# Refining a minibinder against a Tctex-type dynein light chain

## The starting design and its binding site

The starting design was a 63-residue minibinder that laid a strand and a helix against the dynein light chain Tctex-type 1-like protein of *Sipha flava* (the sequence shown may be one domain of it). All structures and binding effects described here were predicted by computation, not measured.

Target sequence: MGYLDEENHFDVNEVSDITKDSIEHTIGNQLYQRNMVNKWVNNVIDKSLMRLCQLAKPFKYMMICTILQKNGAGFYVASSCYWDNSTDRKCNVKWENESMYVILTIFGLAF

Starting binder sequence: ENEVEFVLKVKVDRGPLNERLKERIKRLSRYVLEERAKLVGKNVKEIDLEEDDDRLEAKVKVN

Folding the sequences together gives this model.
């Protein structure tokens, strides 16, 4: 029986898909607006945490969301990375539209 | 060229937070905020964590 492995499994693809969907529904194709950034960040995080908590995994999820306005220069962040910690997991998500980047880091914190 | 706005939020899911978990969150927050500040050519001077009923939020000074 692999239920312990399944309960401790941090599925990076699932976490990435959930968070990308949250970004799409919150921002979509909207142009960067400085006065909307806090609202966008809060909504992305709140929607993502709600869905992640519904997975009923033994993690507390911690999210850090950064929004960067595009200025014509390229910007690179690895879209996913994996922290080598036996009980904690990490996912980096890079999302973009024409005017901005959204960079999310999600930790699964074992408790 | 356009200004890069550096907005960081740290949120933990709702629910009780014990002191051990809060300390882990503080360490991880500093680590990630420093990495993100490097992406925009800034240096983190101070991180101030504010605790509300069901979340932690970071206020960050950069230079």
């Amino acid at each position: 029986m692999g239920y312990l492995d399944e309960e401790n499994h941090f599925d990076v693809n699932e976490v990435s898909d959930i968070t990308k969907d949250s970004i799409e529904h919150t921002i979509g194709n909207q142009l960067y607006q400085r006065n909307m950034v806090n609202k966008w960040v809060n909504n992305v995080i709140d929607k993502s945490l709600m869905r992640l908590c519904q997975l009923a995994k033994p993690f507390k999820y911690m999210m850090i969301c950064t929004i960067l306005q595009k200025n014509g220069a390229g910007f690179y962040v690895a879209s996913s990375c994996y922290w080598d910690n036996s009980t904690d997991r990490k996912c980096n998500v890079k999302w973009e539209n024409e005017s901005m980047y959204v960079i999310l880091t999600i930790f699964g914190l074992a408790f | 060229e356009n200004e890069v706005e550096f907005v960081l939020k740290v949120k933990v899911d709702r629910g009780p937070l014990n002191e051990r978990l809060k300390e882990r969150i503080k360490r991880l927050s500093r680590y990630v905020l420093e990495e993100r500040a490097k992406l925009v050519g800034k240096n983190v001077k101070e991180i101030d964590l504010e605790e509300d009923d069901d979340r932690l939020e970071a206020k960050v000074k950069v230079n």

The binder's first strand ran along the edge of a target sheet, with binder Lys9, Lys11 and Asp13 making backbone hydrogen bonds to target Cys65, Met63 and Tyr61. Side chains alternate between the faces of a strand, so binder Val7, Lys9 and Lys11 pointed toward a target helix, while binder Phe6, Leu8, Val10 and Val12 lay over the sheet. The binder's first helix also covered the sheet, resting on target Met62, Ile64, Phe107 and Leu109.

Each trial was made from, and compared with, the best design so far. Residues belong to the binder unless identified as the target's.

## The paired strand and the helix beside it

Trial 1, Glu5Gly + Lys11Asp + Leu21Asn + Val32Ile, reduced predicted binding. The variant could not be placed reliably on the target, so only the old contacts offer clues. Glu5 and Lys11 had formed salt bridges with target Arg34 and Asp46, Leu21 had rested on target Lys60 and Leu109, and Val32 on the sheet. Losing charge pairs or nonpolar surface may have mattered, but no single substitution can be blamed.

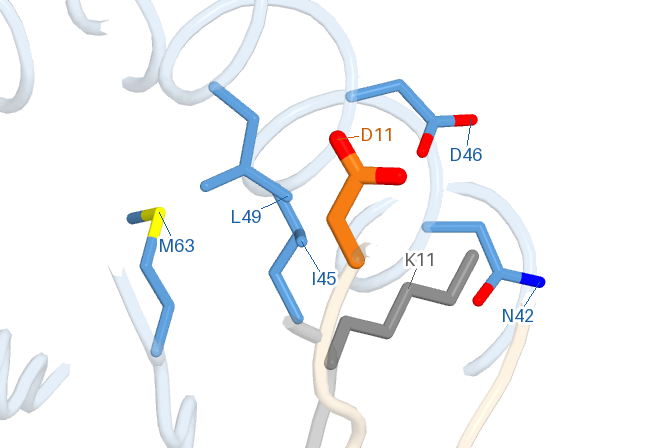
Lys11Asp overlaid on the earlier pose near target Asn42, Ile45 and Asp46, with the old side chain gray, the new one orange and target residues blue. Throughout, dashed lines are the polar contacts of just the one model drawn; the text goes by what most predictions agree on, which may be fewer bonds.

In trial 2, Lys9Arg + Arg24Glu + Arg36Leu was predicted to destabilize the complex, again leaving its geometry uncertain. Lys9 had lain against target Val41 and Ile45, Arg24 had paired with target Asp88, and Arg36 had hydrogen-bonded to target Asn92 and Thr105. Glutamate might repel the aspartate, and a leucine side chain cannot form hydrogen bonds.

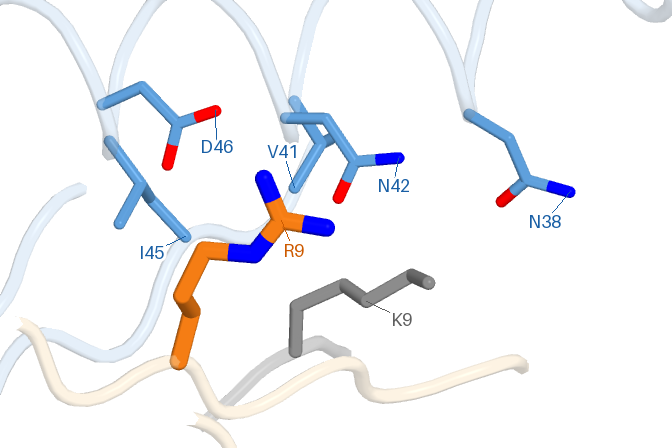
Lys9Arg overlaid on the earlier pose beside target Val41, Asn42 and Ile45.

Predicted binding was essentially unchanged by Asn2Ser + Lys11Glu + Asp13Gln + Pro16Asp in trial 3. Glu11 brought a like charge near target Asp46 but still touched target Ile45 and kept its backbone bond. Gln13 gave up a salt bridge to target Lys60 and engaged target Tyr61 more fully. Either the two salt bridges contributed little or gains offset their loss.

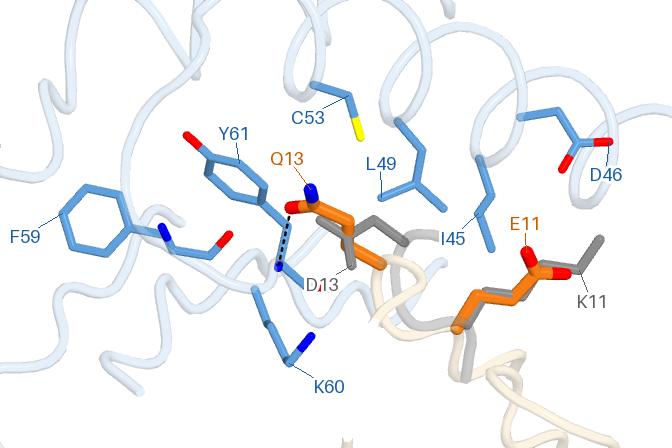
Lys11Glu and Asp13Gln with target Ile45, Asp46, Lys60 and Tyr61.

Trial 4 introduced Phe6Ile alone, and predicted binding stayed about the same. Both side chains rested on target Thr66, and neighboring Val7 gained contact with target Val41. An aromatic ring was apparently unnecessary here.

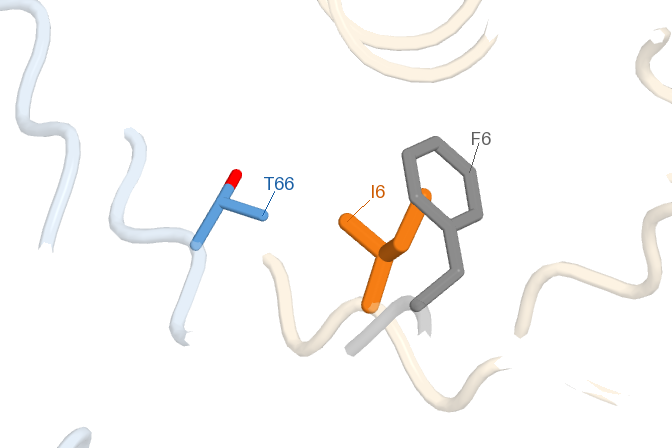
Phe6Ile beside target Thr66.

Trial 5, Asn2Ala + Val7Leu + Lys11Tyr + Val32Trp, was also predicted to be roughly neutral. The larger side chains reached new partners: Leu7 met target Val41, Tyr11 target Leu49, and Trp32 target Lys90. However, the polar bonds of Lys11 disappeared, as did some packing by Val10, Leu21 and Ile25, suggesting an even trade. The starting design remained the best design so far.

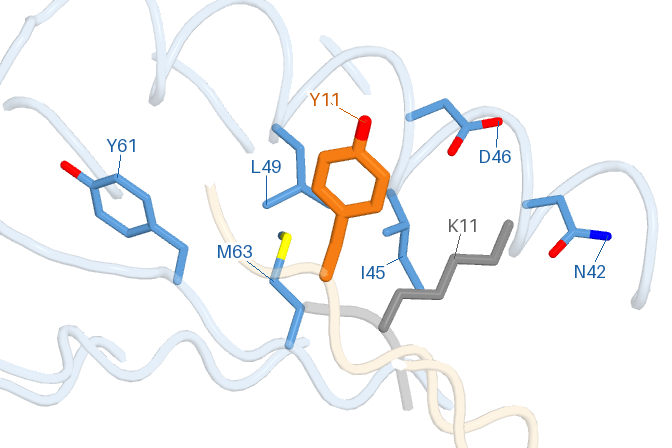
Lys11Tyr among target Asn42, Ile45, Asp46 and Leu49.

Arg24Lys, in trial 6, was predicted to stabilize the complex and was carried forward. Lysine preserved the salt bridge from the binder helix to target Asp88 but lost arginine's hydrogen bond to the backbone of target Ala110. A positive charge suits that acidic neighbor, yet the contacts do not explain why lysine did better.

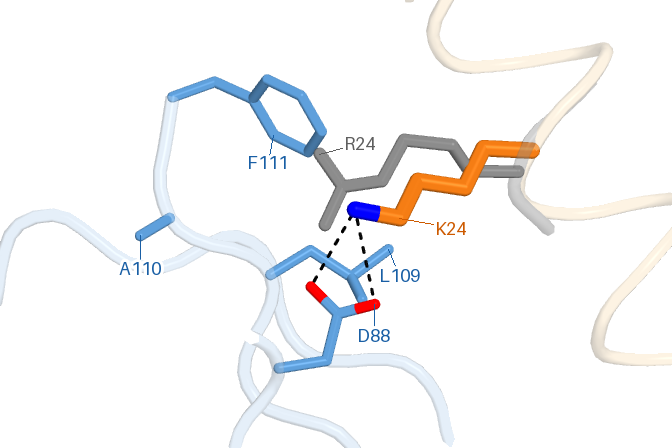
Arg24Lys with target Asp88 and Ala110.

## The face of the sheet and the loop after the strand

In trial 7, Val4Pro + Val10Met + Asp13Ser + Arg14Lys improved predicted binding, and all four substitutions were kept. In the preceding model, Val10 had reached only target Met62 and Asp13 only target Cys53. The longer, flexible Met10 spanned target Met62 and Ile64, while Ser13 hydrogen-bonded to target Lys60 and Tyr61. Val7 gained a backbone bond to target Ile67, whereas Pro4 and Lys14 made little contact. Fuller packing and strand pairing are plausible causes, although their shares cannot be separated.

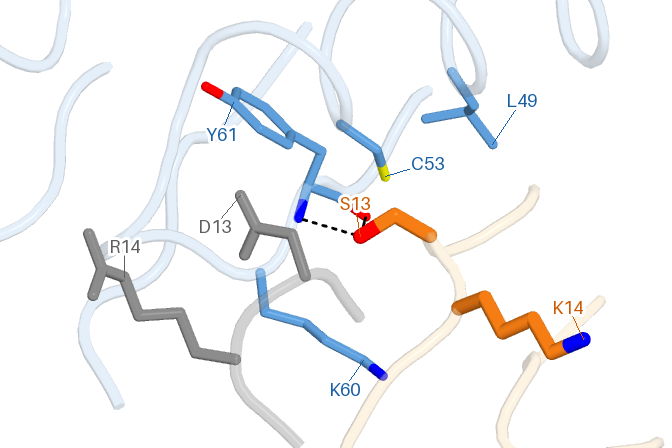
Asp13Ser and Arg14Lys near target Cys53, Lys60 and Tyr61, with the old binder overlaid on the new pose.

Predicted binding was reduced by Arg36Glu in trial 8. Glutamate still hydrogen-bonded to target Thr105 but no longer leaned on target Ile103 as arginine had. The lost packing, or the cost of holding a negative charge against this largely uncharged surface, may account for the result.

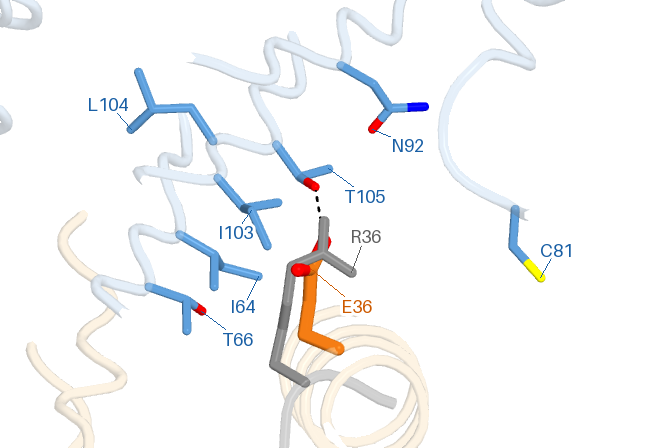
Arg36Glu near target Thr66, Ile103 and Thr105.

Trial 9 combined Glu5Gln + Met10Tyr + Lys11Glu + Arg36Glu and was predicted to destabilize the complex greatly. No dependable binding arrangement emerged. Arg36Glu had been unfavorable alone, whereas Lys11Glu had been tolerated in another combination. A rigid tyrosine ring may have added to the damage by fitting poorly where methionine had covered target Met62 and Ile64.

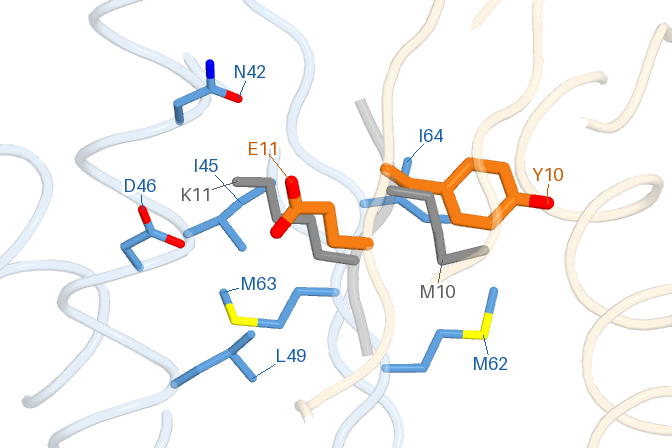
Lys11Glu and Met10Tyr with target Asp46, Met62 and Ile64.

With Met10His + Leu39Gln in trial 10, predicted binding was sharply reduced. His10 still touched target Met62 and Ile64, and position 39 only grazed the target before and after. Contact alone does not ensure a chemical match: both substitutions put polar groups beside nonpolar ones, where they may have shed water without gaining hydrogen bonds.

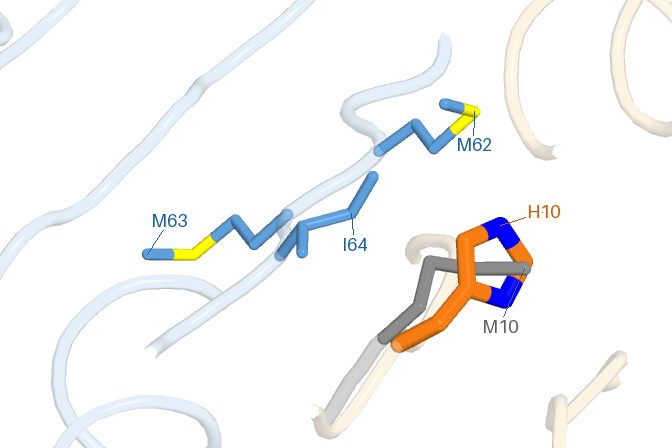
Met10His against target Met62 and Ile64.

Trial 11, Gly15Glu alone, greatly reduced predicted binding. Position 15 kept its backbone hydrogen bond to target Lys60, but Ser13 lost its own bond to that residue and its packing on target Tyr61. Farther away, Val7 came unpaired from target Ile67. Glycine permits backbone angles that other residues disfavor, so this loop may need its flexibility or small size to seat the strand.

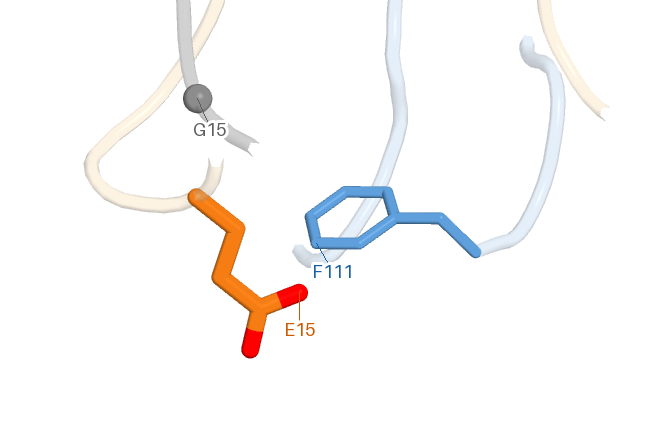
Gly15Glu near target Phe111, with the old binder overlaid on the new pose.

## The far end of the helix and its neighbors

In trial 12, Met10Asn + Arg27Tyr + Arg36Glu + Val40Leu was predicted to be strongly destabilizing, and the binder's placement was uncertain. Beforehand, Arg27 had made no lasting target contact, and Val40 had rested on target Leu68. The set included the unfavorable Glu36, and a short, polar asparagine probably covered target Met62 and Ile64 poorly. The trial 7 design remained the best design so far.

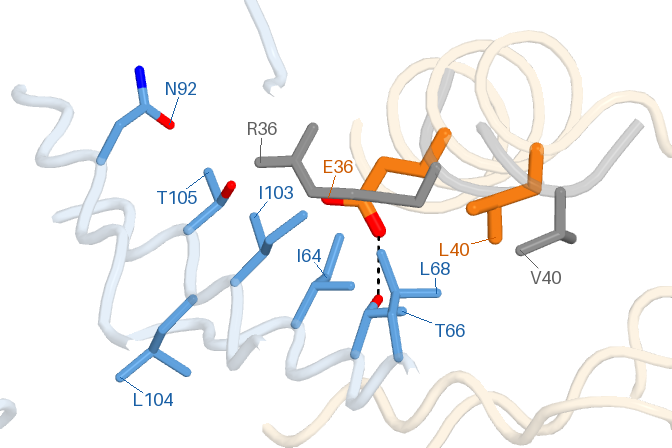
Arg36Glu and Val40Leu with target Thr66, Leu68, Ile103 and Thr105.

Phe6Ile + Arg36Asn, in trial 13, greatly improved predicted binding and was adopted. Arg36 had reached target Ile103 and Thr105; the shorter, neutral Asn36 instead lay against target Thr66 and hydrogen-bonded to it, as an amide readily does with threonine. Ile6 touched target Thr66 as well as Leu68, and Leu8 also settled onto that threonine. The earlier neutrality of Phe6Ile points toward Asn36, but the background had changed, and the pair may have cooperated.

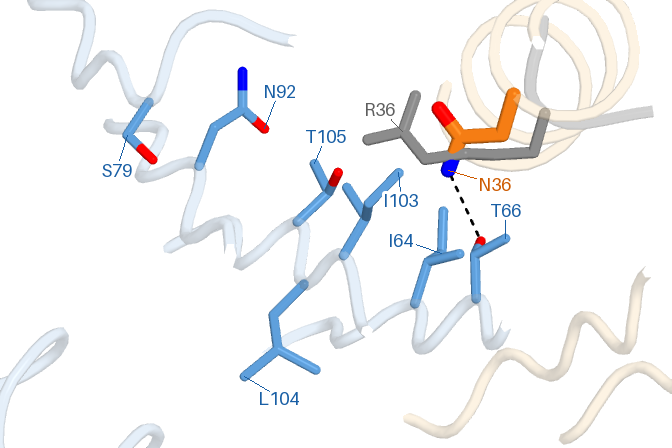
Arg36Asn among target Thr66, Ile103 and Thr105.

Trial 14, Val40Ala, left predicted binding about the same and was not kept. Either side chain only brushed target Leu68, so trimming this one presumably cost little.

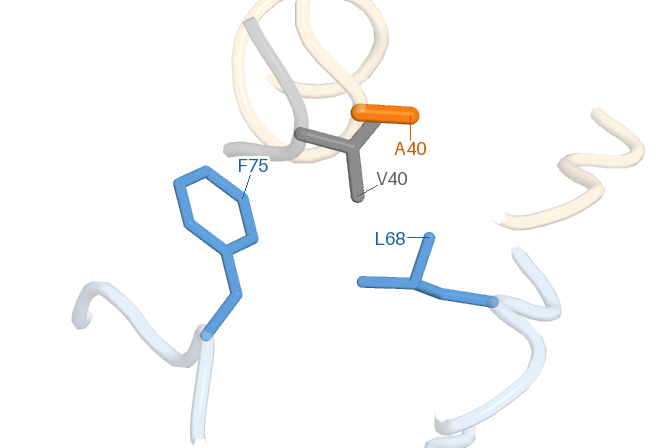
Val40Ala near target Leu68 and Phe75.

Predicted binding was greatly reduced in trial 15 by Glu3Gln + Val12Ala + Lys24Leu + Leu39Asp. The new contacts could not be modelled reliably, but the old ones suggest possible causes. Ala12 offered less surface to target Lys60 and Met62, Leu24 could not form a salt bridge with target Asp88, and Asp39 introduced a charge where leucine had skirted nonpolar target Phe75 and Val77.

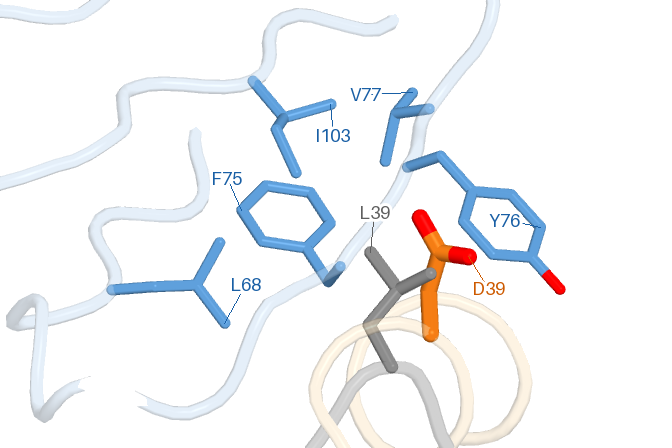
Leu39Asp overlaid on the earlier pose near target Leu68, Phe75 and Val77.

Trial 16, Pro16Met + Asn36Gln, was predicted to destabilize the complex markedly. Gln36 still hydrogen-bonded to target Thr66 but shifted its packing to target Ile64. Meanwhile, Glu5 and Val7 lost their backbone bonds to target Gln69 and Ile67. The longer amide may have displaced the strand, or removing proline may have loosened the loop, even though position 16 scarcely met the target.

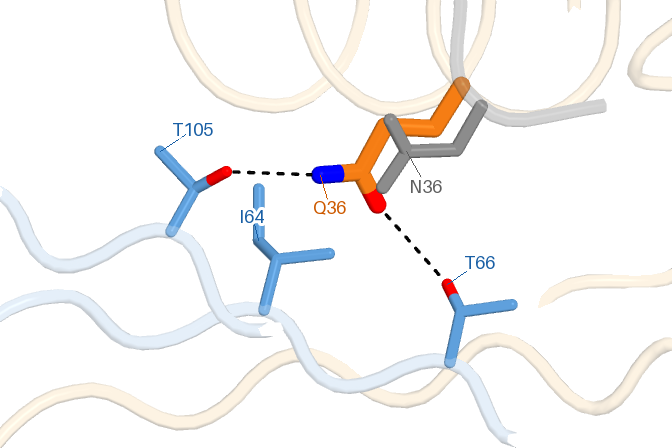
Asn36Gln with target Ile64, Thr66 and Thr105.

## The middle of the helix and the strand's other face

Ser29Ala + Lys45Glu + Leu49Tyr improved predicted binding in trial 17 and was carried forward. Ser29 had rested on target Met62, whereas Ala29 only lightly touched target Met62 and Ile64. Positions 45 and 49, on the second strand, had no persistent target contact. The contacts do not explain the gain, although alanine's preference for helices could have helped the binder's own fold.

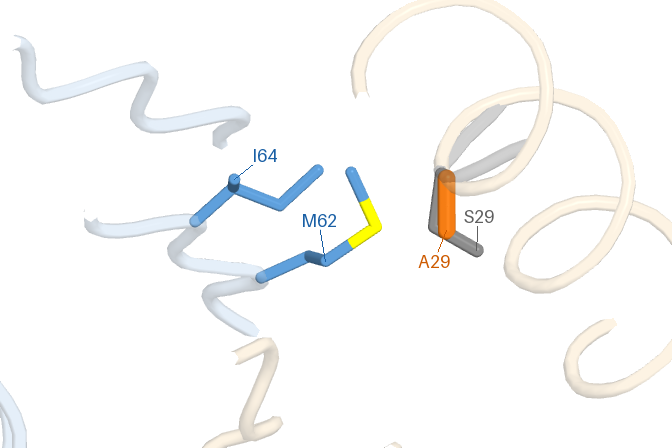
Ser29Ala beside target Met62 and Ile64.

In trial 18, Val7Ala + Ser13Pro + Asn36Arg sharply reduced predicted binding. Ala7 still met target Val37 but fell short of target Val41. Pro13, lacking both a backbone amide hydrogen and a hydroxyl, lost serine's bonds to target Tyr61, and Gly15 and Pro16 lost theirs to target Lys60. Arg36 hydrogen-bonded to target Thr105 in place of Thr66. Any of these changes could have contributed.

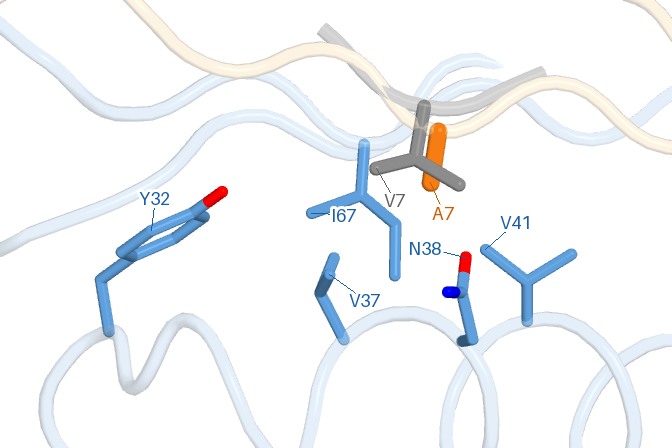
Val7Ala with target Val37, Val41 and Ile67.

Trial 19, Glu1Lys + Lys9Gln + Leu33Met, left predicted binding essentially unchanged and was not adopted. Gln9 lost contact with target Ile45 but retained target Val41 and the backbone bond to target Cys65. Met33 sat more loosely on target Ile64, and position 1 stayed clear of the interface. These small packing losses seem to have been tolerable.

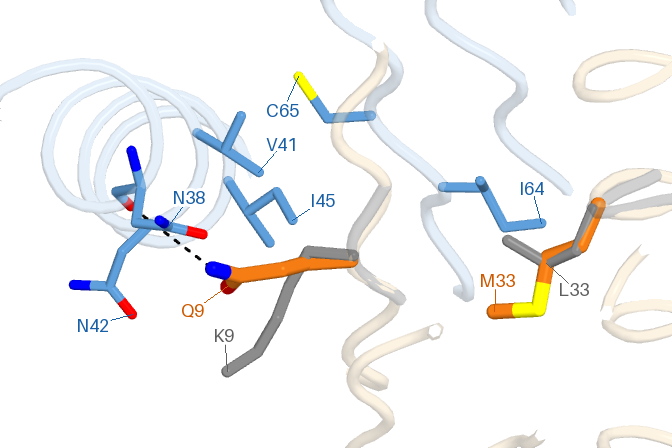
Lys9Gln and Leu33Met with target Val41, Ile45, Ile64 and Cys65.

## The interface as a whole

The best design overall came from trial 17 and carried Val4Pro + Phe6Ile + Val10Met + Asp13Ser + Arg14Lys + Arg24Lys + Ser29Ala + Arg36Asn + Lys45Glu + Leu49Tyr. Its predicted binding was greatly improved over the start, and its interface was modelled with confidence.

Final binder sequence: ENEPEIVLKMKVSKGPLNERLKEKIKRLARYVLEENAKLVGKNVEEIDYEEDDDRLEAKVKVN

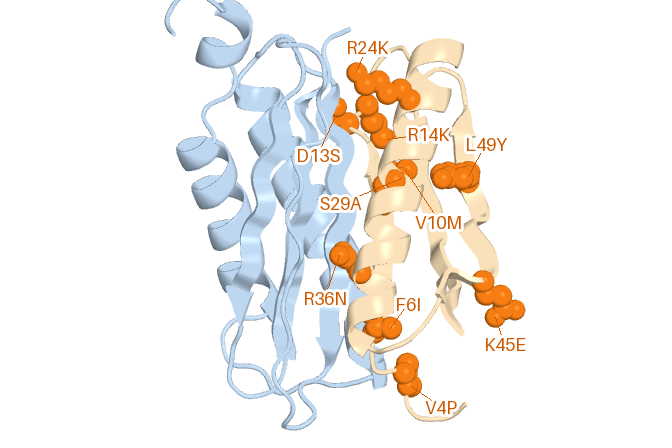
The whole final complex, with the target pale blue, the binder pale orange and side chains that differ from the start as orange spheres.

The predictions favor a binder whose backbone, at positions 5, 7, 9, 11 and 13, pairs with the target strand from Gln69 to Tyr61. Serine at 13 and glycine at 15 suited the adjoining loop. Toward the target helix, Val7, Lys9 and Lys11 supplied packing, although each could be replaced in some combinations and the salt bridge at 11 appeared dispensable.

Over target Met62, Ile64, Phe107 and Leu109, the predictions favor nonpolar cover from Met10, Val12 and helix positions 21, 25, 28, 32 and 33. At the margins, they favor lysine at 24 opposite target Asp88, leucine at 39 by target Phe75 and Val77, and a short neutral amide at 36, joining Ile6 and Leu8 around target Thr66.

The clearest things to avoid are glutamate at 15 or 36, each of which reduced predicted binding alone. Combined substitutions also cast suspicion, less directly, on polar or aromatic residues at 10, proline at 13, loss of positive charge at 24, longer side chains at 36, and polar or charged residues at 39.